The starting design was a 67-residue helical minibinder, set against a pectinesterase inhibitor domain-containing protein from Musaceae, the banana family. All the structures and binding effects that follow were computed, not measured, so experiments might tell a different story.

The target sequence: MMATHLFILFSLSSSLLPPASATSSPGGHGPSKDDGDIASICSHTDYVSLCINAAHTYGHAYAVIDAASLLGMHIHMASDRTQTVKDLASLLAAKPSSSHSVKQALAICIKLYGDALDDLVKGSDAIKARDEGTANSMLSGVISYYSTCDDAFTEIPASNPLSKQDGTLMHIVSNALALAHLILSKGP

The starting binder: SKSEVEEVVDDLGLSAQEMVDIFEEVLKQTTNPRKRALIQRFLAEAPGMSPEEVKQAFVELLKQIQQ

The binder sat mainly on one target helix, gripping it with its first, second and fourth helices. Binder residues Val8, Val9, Leu12, Leu14, Ile22, Phe23 and Leu62 covered a nonpolar strip around the target's Leu88, Leu91 and Leu92. Salt bridges flanked it, from binder Glu7 to target Arg81 and from binder Glu18 to target Lys95. Each candidate was made from, and compared with, the best binder so far, which we'll call the parent sequence.

## Candidate 1: Q29Y

The change Q29Y, in the binder's second helix, left predicted affinity about the same. Neither glutamine nor tyrosine kept a lasting hold on the target, so the ring apparently had little to contribute. The starting design remained the parent sequence.

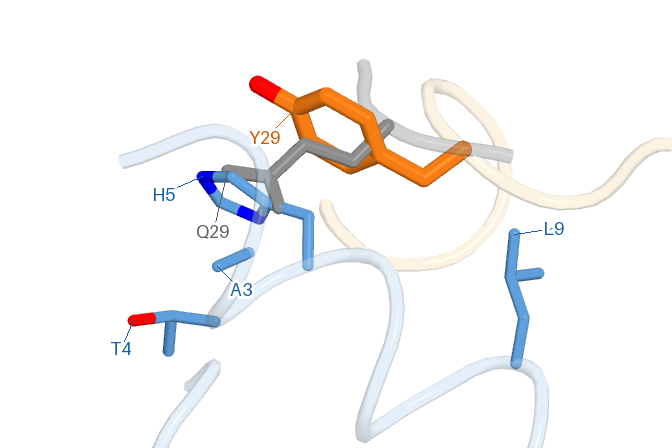
Q29Y is shown with the old side chain in gray, the new one in orange, and target residues Ala3, Thr4, His5 and Leu9 in blue. These views use one predicted model apiece and draw its polar contacts as dashes; the text follows the consensus of the predictions, so the two can differ.

## Candidate 2: E7D and E18W

Together, E7D in the first helix and E18W in the second came out far behind in the prediction. The shorter Asp7 still paired with target Arg81. Trp18 lay against target Leu92 and Lys95, but could not replace glutamate's salt bridge to that lysine. The binder shifted, its Glu4 leaving target Thr84 and its Val9 leaving target Leu88. Either change could have caused the disruption, and neither was kept.

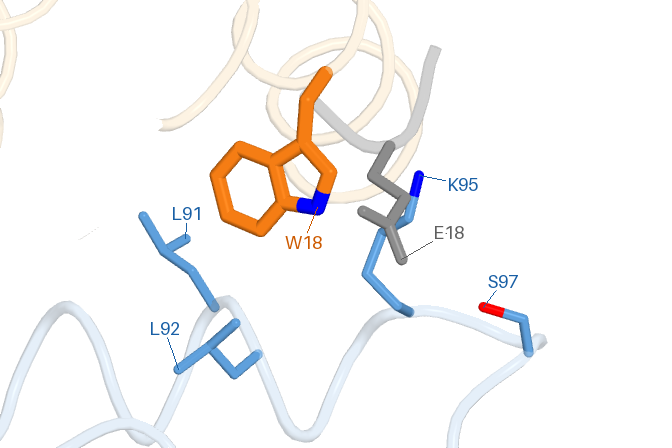
E18W is shown with target Leu91, Leu92, Lys95 and Ser97.

## Candidate 3: E4L

With E4L, near the start of the first helix, predicted affinity was higher. Glutamate had rested against target Arg81 and Thr84, hydrogen bonding to the threonine. Leucine gave up that bond, but packed against both residues and target Asp80 too. Even charged residues have carbon stems, and leucine probably covered these without bringing a negative charge near the aspartate. This candidate became the parent sequence.

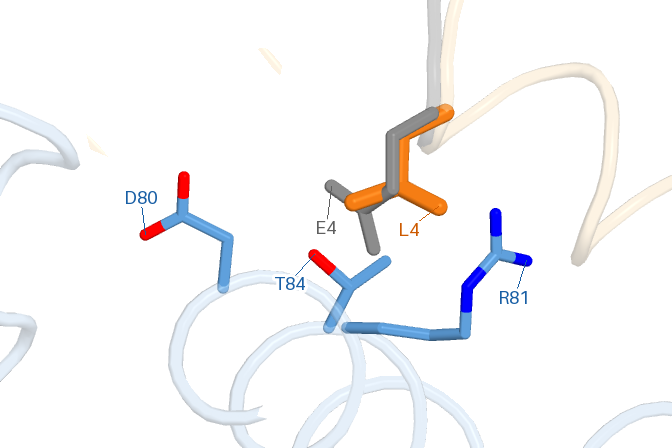
E4L is shown with target Asp80, Arg81 and Thr84.

## Candidate 4: Q29M and Q66R

Pairing Q29M with Q66R, at the end of the fourth helix, was computed to be roughly neutral. Met29 only grazed target Ala94. Where Gln66 had hydrogen bonded to target Asp87, arginine formed salt bridges with target Asp80 and Asp87 and a hydrogen bond to Thr84, and the binder moved. Exposed charge pairs must compete with water, which may explain why these brought no net gain. The parent sequence stayed.

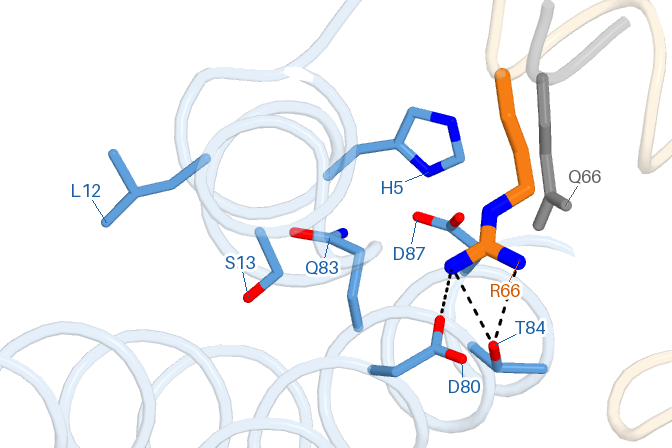
Q66R is shown with target residues including Asp80, Gln83, Thr84 and Asp87.

## Candidate 5: I22W

The modelled interface deteriorated sharply with I22W, in the second helix. Isoleucine had fitted against target Leu91 and Lys95, whereas tryptophan met Leu91 and Leu92. The binder settled differently, and its Asp21 lost contact with target Pro96. The double ring was probably too bulky for this spot, and it was dropped.

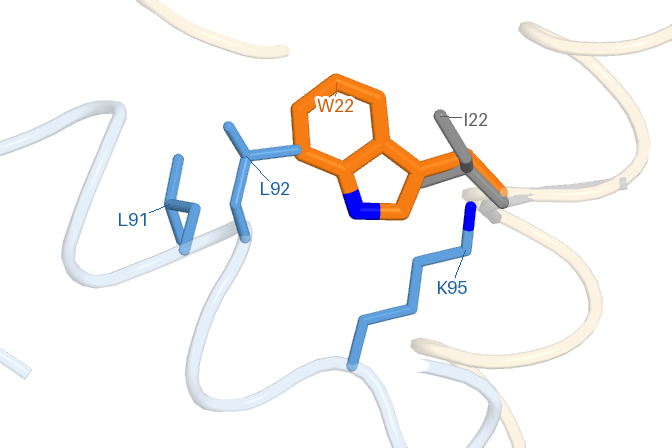
I22W is shown with target Leu91, Leu92 and Lys95, the old binder overlaid on the new pose.

## Candidate 6: V8W and D11S

Two changes in the first helix, V8W and D11S, were computed to be unfavorable. Trp8 kept valine's target partners, Thr84, Val85, Leu88 and Gln165, and added Arg81. Ser11 preserved the hydrogen bond to target Gln165 but no longer reached Lys164. As the binder repositioned, its Glu7 lost the salt bridge to target Arg81, and its Leu4 and Val9 lost some packing. Crowding by tryptophan was a plausible cause, though serine may have contributed. Both were set aside.

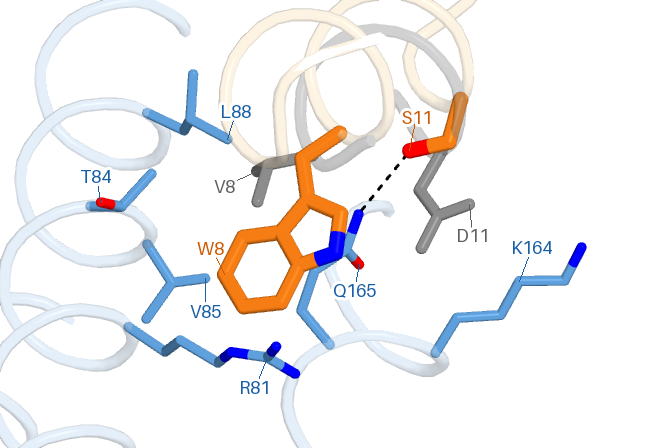
V8W and D11S are shown with target Arg81, Thr84, Val85, Leu88, Lys164 and Gln165.

## Candidate 7: Q29W and K35L

Q29W, combined with K35L in the third helix, finished about level in the prediction. Unlike glutamine, Trp29 reached target His5, touching it and forming a hydrogen bond. Binder position 35 had no consistent partner before or after. The histidine lay in the target's N-terminal stretch, which may have been too flexible to offer much grip. Neither change was carried forward.

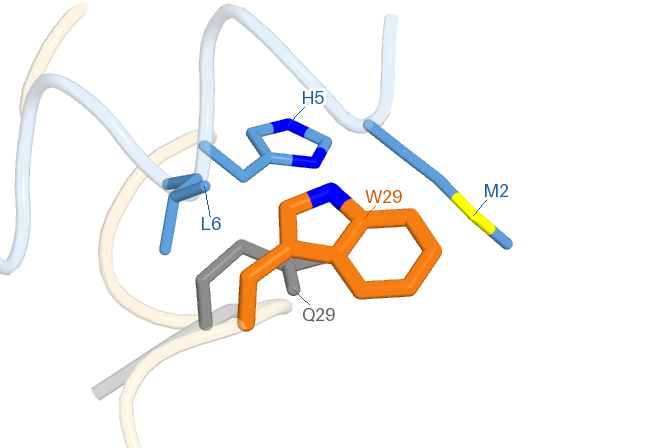
Q29W is shown with target Met2, His5 and Leu6.

## Candidate 8: L4S

Predicted affinity was much lower with L4S. Serine hydrogen bonded to target Asp80, but surrendered leucine's packing across Asp80, Arg81 and Thr84, and new contacts elsewhere did not compensate. The site seemed to value a side chain large enough to cover it above a hydrogen bond. Leu4 stayed in the parent sequence.

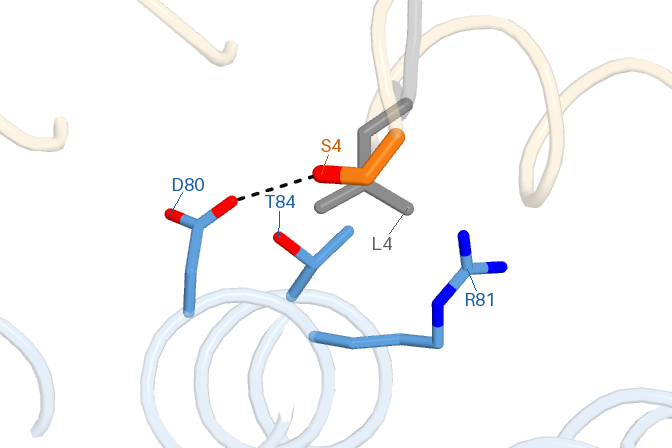
L4S is shown with target Asp80, Arg81 and Thr84.

## Candidate 9: T30W and K35L

T30W, in the loop after the second helix, together with K35L, made no appreciable difference to predicted affinity. Thr30 had lacked a regular partner, while tryptophan leaned on target Ile8. Leu35 again stayed clear of the target. Once more, reaching the target's N-terminal stretch brought no evident benefit, and the parent sequence was retained.

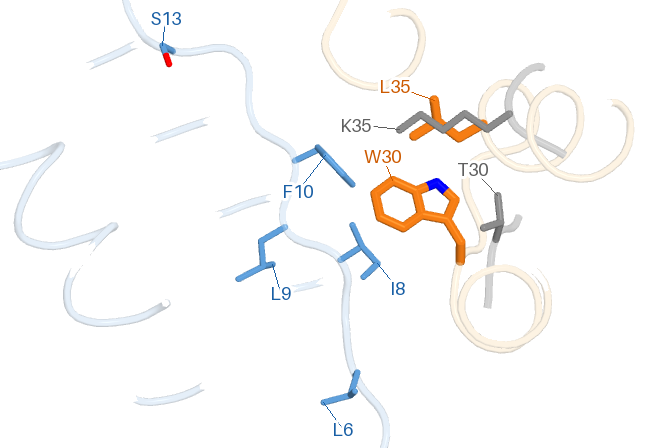
T30W and K35L are shown with target Leu6, Ile8, Leu9, Phe10 and Ser13.

## Candidate 10: L4E and V5L

The neighboring changes L4E and V5L came out behind in the prediction. Glu4 formed a salt bridge with target Arg81, but sat near the like charge of Asp80 and covered less than leucine had. Leu5, much like valine, only brushed the target helix. The result agreed with the earlier preference for leucine over glutamate at position 4, although V5L could have shared the blame. Both were discarded.

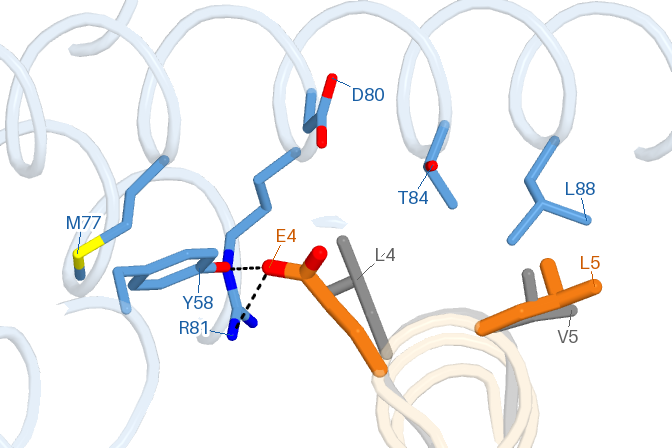
L4E and V5L are shown with target residues including Asp80, Arg81, Thr84 and Leu88.

## Candidate 11: L62I and I65L

With L62I and I65L, both in the fourth helix, the modelled interface improved. Ile62 held the same target residues as leucine had, Leu88 and Leu91. Leu65 reached target Phe10, where Ile65 had made no persistent contact. Leucine and isoleucine differ only in where they branch, so the gain probably came from shape, though neither change could be credited alone. Both joined Leu4 in the new parent sequence.

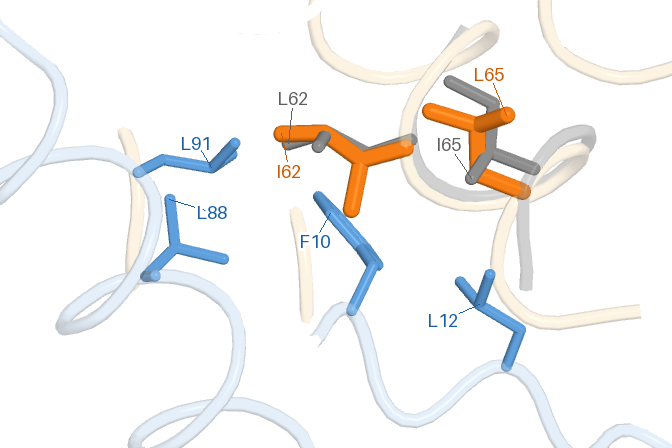
L62I and I65L are shown with target Phe10, Leu12, Leu88 and Leu91.

## Candidate 12: I62V

I62V was computed to be about neutral. One carbon shorter, valine only skimmed target Leu88 and Leu91, where isoleucine had packed. The looser contact might have suggested a penalty, but the position apparently tolerated a slightly smaller nonpolar residue. The parent sequence kept Ile62.

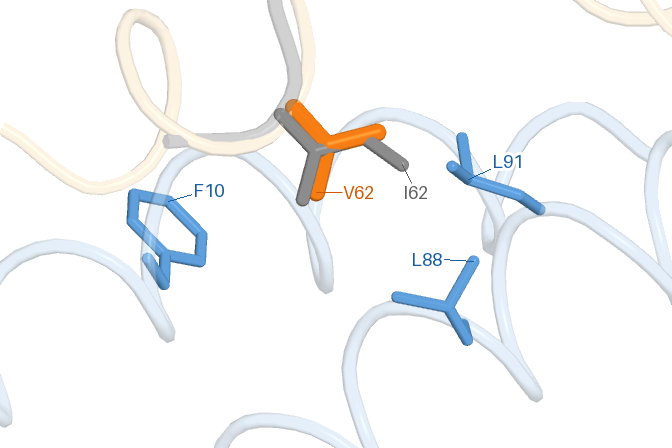
I62V is shown with target Phe10, Leu88 and Leu91.

## Candidate 13: L12N and I22L

L12N, at the end of the first helix, and I22L together lowered predicted affinity. The binder's Leu12 had spanned target Leu88, Leu92 and Pro161. Asparagine stayed against the proline and hydrogen bonded to its backbone, but let go of both leucines. Leu22 kept isoleucine's target partners, Leu91 and Lys95. A polar group on the nonpolar strip looked the likelier problem, but it was not tested alone. The pair was not kept.

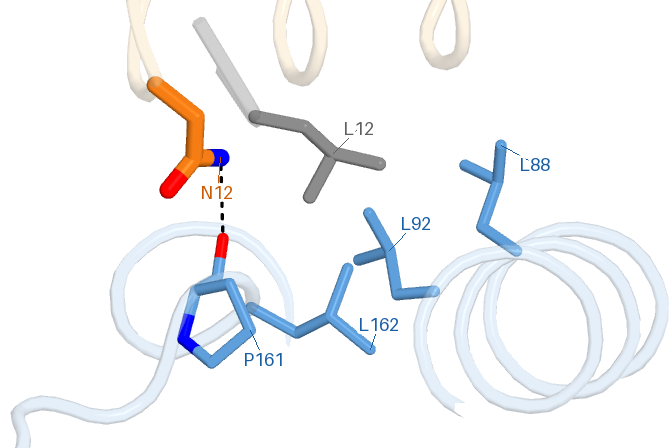
L12N is shown with target Leu88, Leu92, Pro161 and Leu162.

## Candidate 14: K35M and L65I

The combination of K35M and L65I roughly tied with the parent sequence in the prediction. Met35 lost lysine's faint touch on the target's Leu12, while Ile65 left target Phe10 and just brushed that same leucine. This cast doubt on the Phe10 contact as the source of the earlier gain, unless methionine masked a loss. Neither change was adopted.

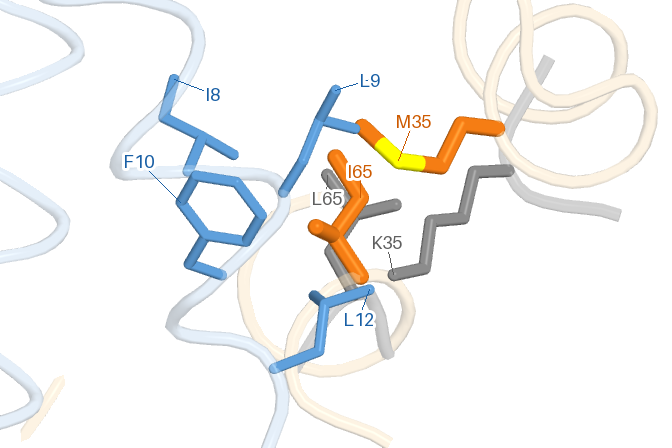
K35M and L65I are shown with target Ile8, Leu9, Phe10 and Leu12.

## Candidate 15: F58V and I62W

F58V and I62W, in the fourth helix, were computed to be strongly unfavorable. Val58 lost phenylalanine's slight contact with target Leu91. Trp62 kept target Leu88 and Leu91 and added Leu9 and Asp87, but the binder's Leu12 came away from target Leu92 and Pro161. Tryptophan may have propped the surfaces apart, or removing phenylalanine may have disturbed the binder's own packing. The parent sequence stood.

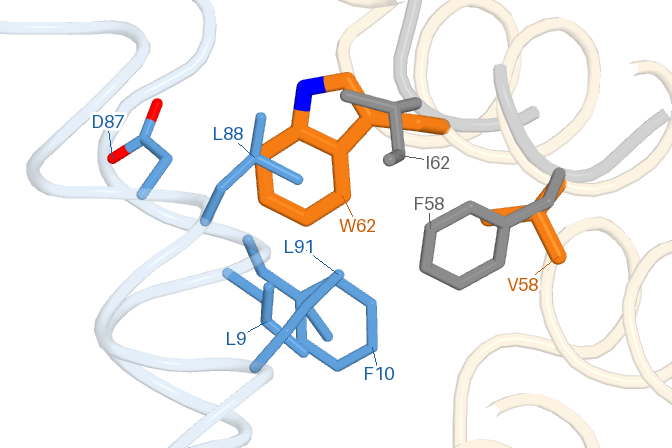
I62W and F58V are shown with target Leu9, Phe10, Asp87, Leu88 and Leu91.

## Candidate 16: E18S and K35F

The modelled interface fared about the same with E18S and K35F. Ser18 gave up the salt bridge to target Lys95, while Phe35 settled against target Phe10. Either that bridge mattered little or the new aromatic contact offset its loss. These changes were not carried forward.

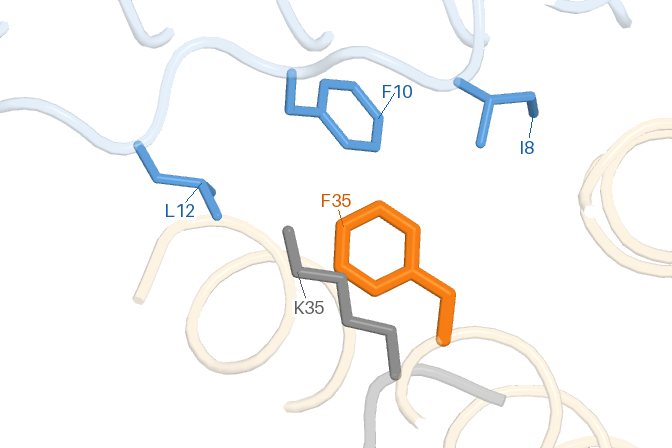
K35F is shown with target Ile8, Phe10 and Leu12.

## Candidate 17: K35D

On its own, K35D gave far lower predicted affinity. Lysine had scarcely met the target's Leu12, whereas aspartate hydrogen bonded to target Ser97 with the binder in a different position. That contact did not explain the loss. Since leucine, methionine and phenylalanine had been tolerated here in paired changes, the trouble may have been the negative charge or aspartate's poor fit in a helix. Lys35 was kept.

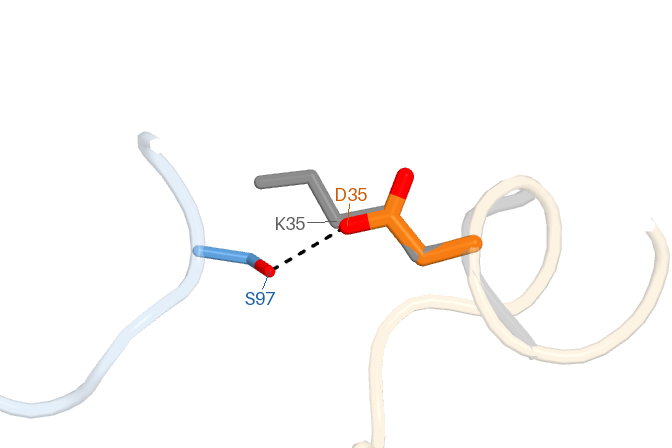
K35D is shown with target Ser97, the old binder overlaid on the new pose.

## The resulting design

The best design overall was candidate 11, which carried E4L, L62I and I65L and came out far ahead of the start in the prediction.

Its sequence: SKSLVEEVVDDLGLSAQEMVDIFEEVLKQTTNPRKRALIQRFLAEAPGMSPEEVKQAFVELIKQLQQ

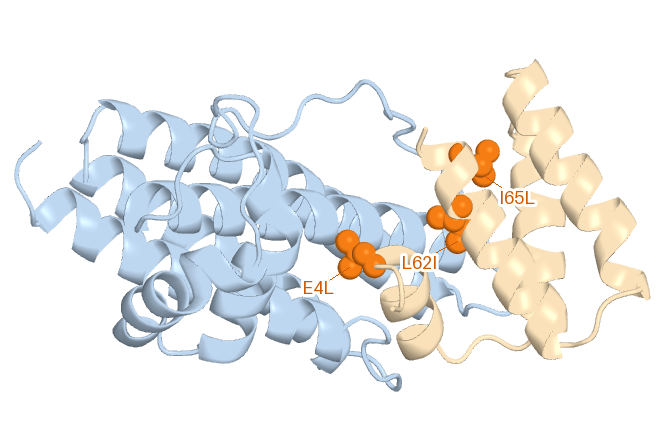
The whole final complex is shown with the target in pale blue, the binder in pale orange, and the side chains from E4L, L62I and I65L as orange spheres.

So what did this target want from a binder? The predictions favored nonpolar side chains of moderate size along its helix: binder Val8, Val9, Leu12, Leu14, Ile22 and Ile62, joined by Phe23, over target Leu88, Leu91 and Leu92. Binder position 4 did best with leucine against target Asp80, Arg81 and Thr84. In the binder's fourth helix, Ile62 and Leu65 were favored as a pair, with valine tolerated at 62. Around the rim, the best model kept polar links from binder Glu7, Asp11, Glu18 and Gln66 to target Arg81, Lys164, Lys95 and Asp87, respectively, although extra salt bridges and tryptophans reaching the target's N-terminal stretch brought no clear gain.

The predictions argued against serine or glutamate at binder position 4, tryptophan at 22 and aspartate at 35. Less certainly, because the evidence came from paired changes, they also disfavored tryptophan at 8, 18 or 62 and asparagine at 12. Above all, they favored a close nonpolar fit along the target helix over added bulk or additional hydrogen bonds.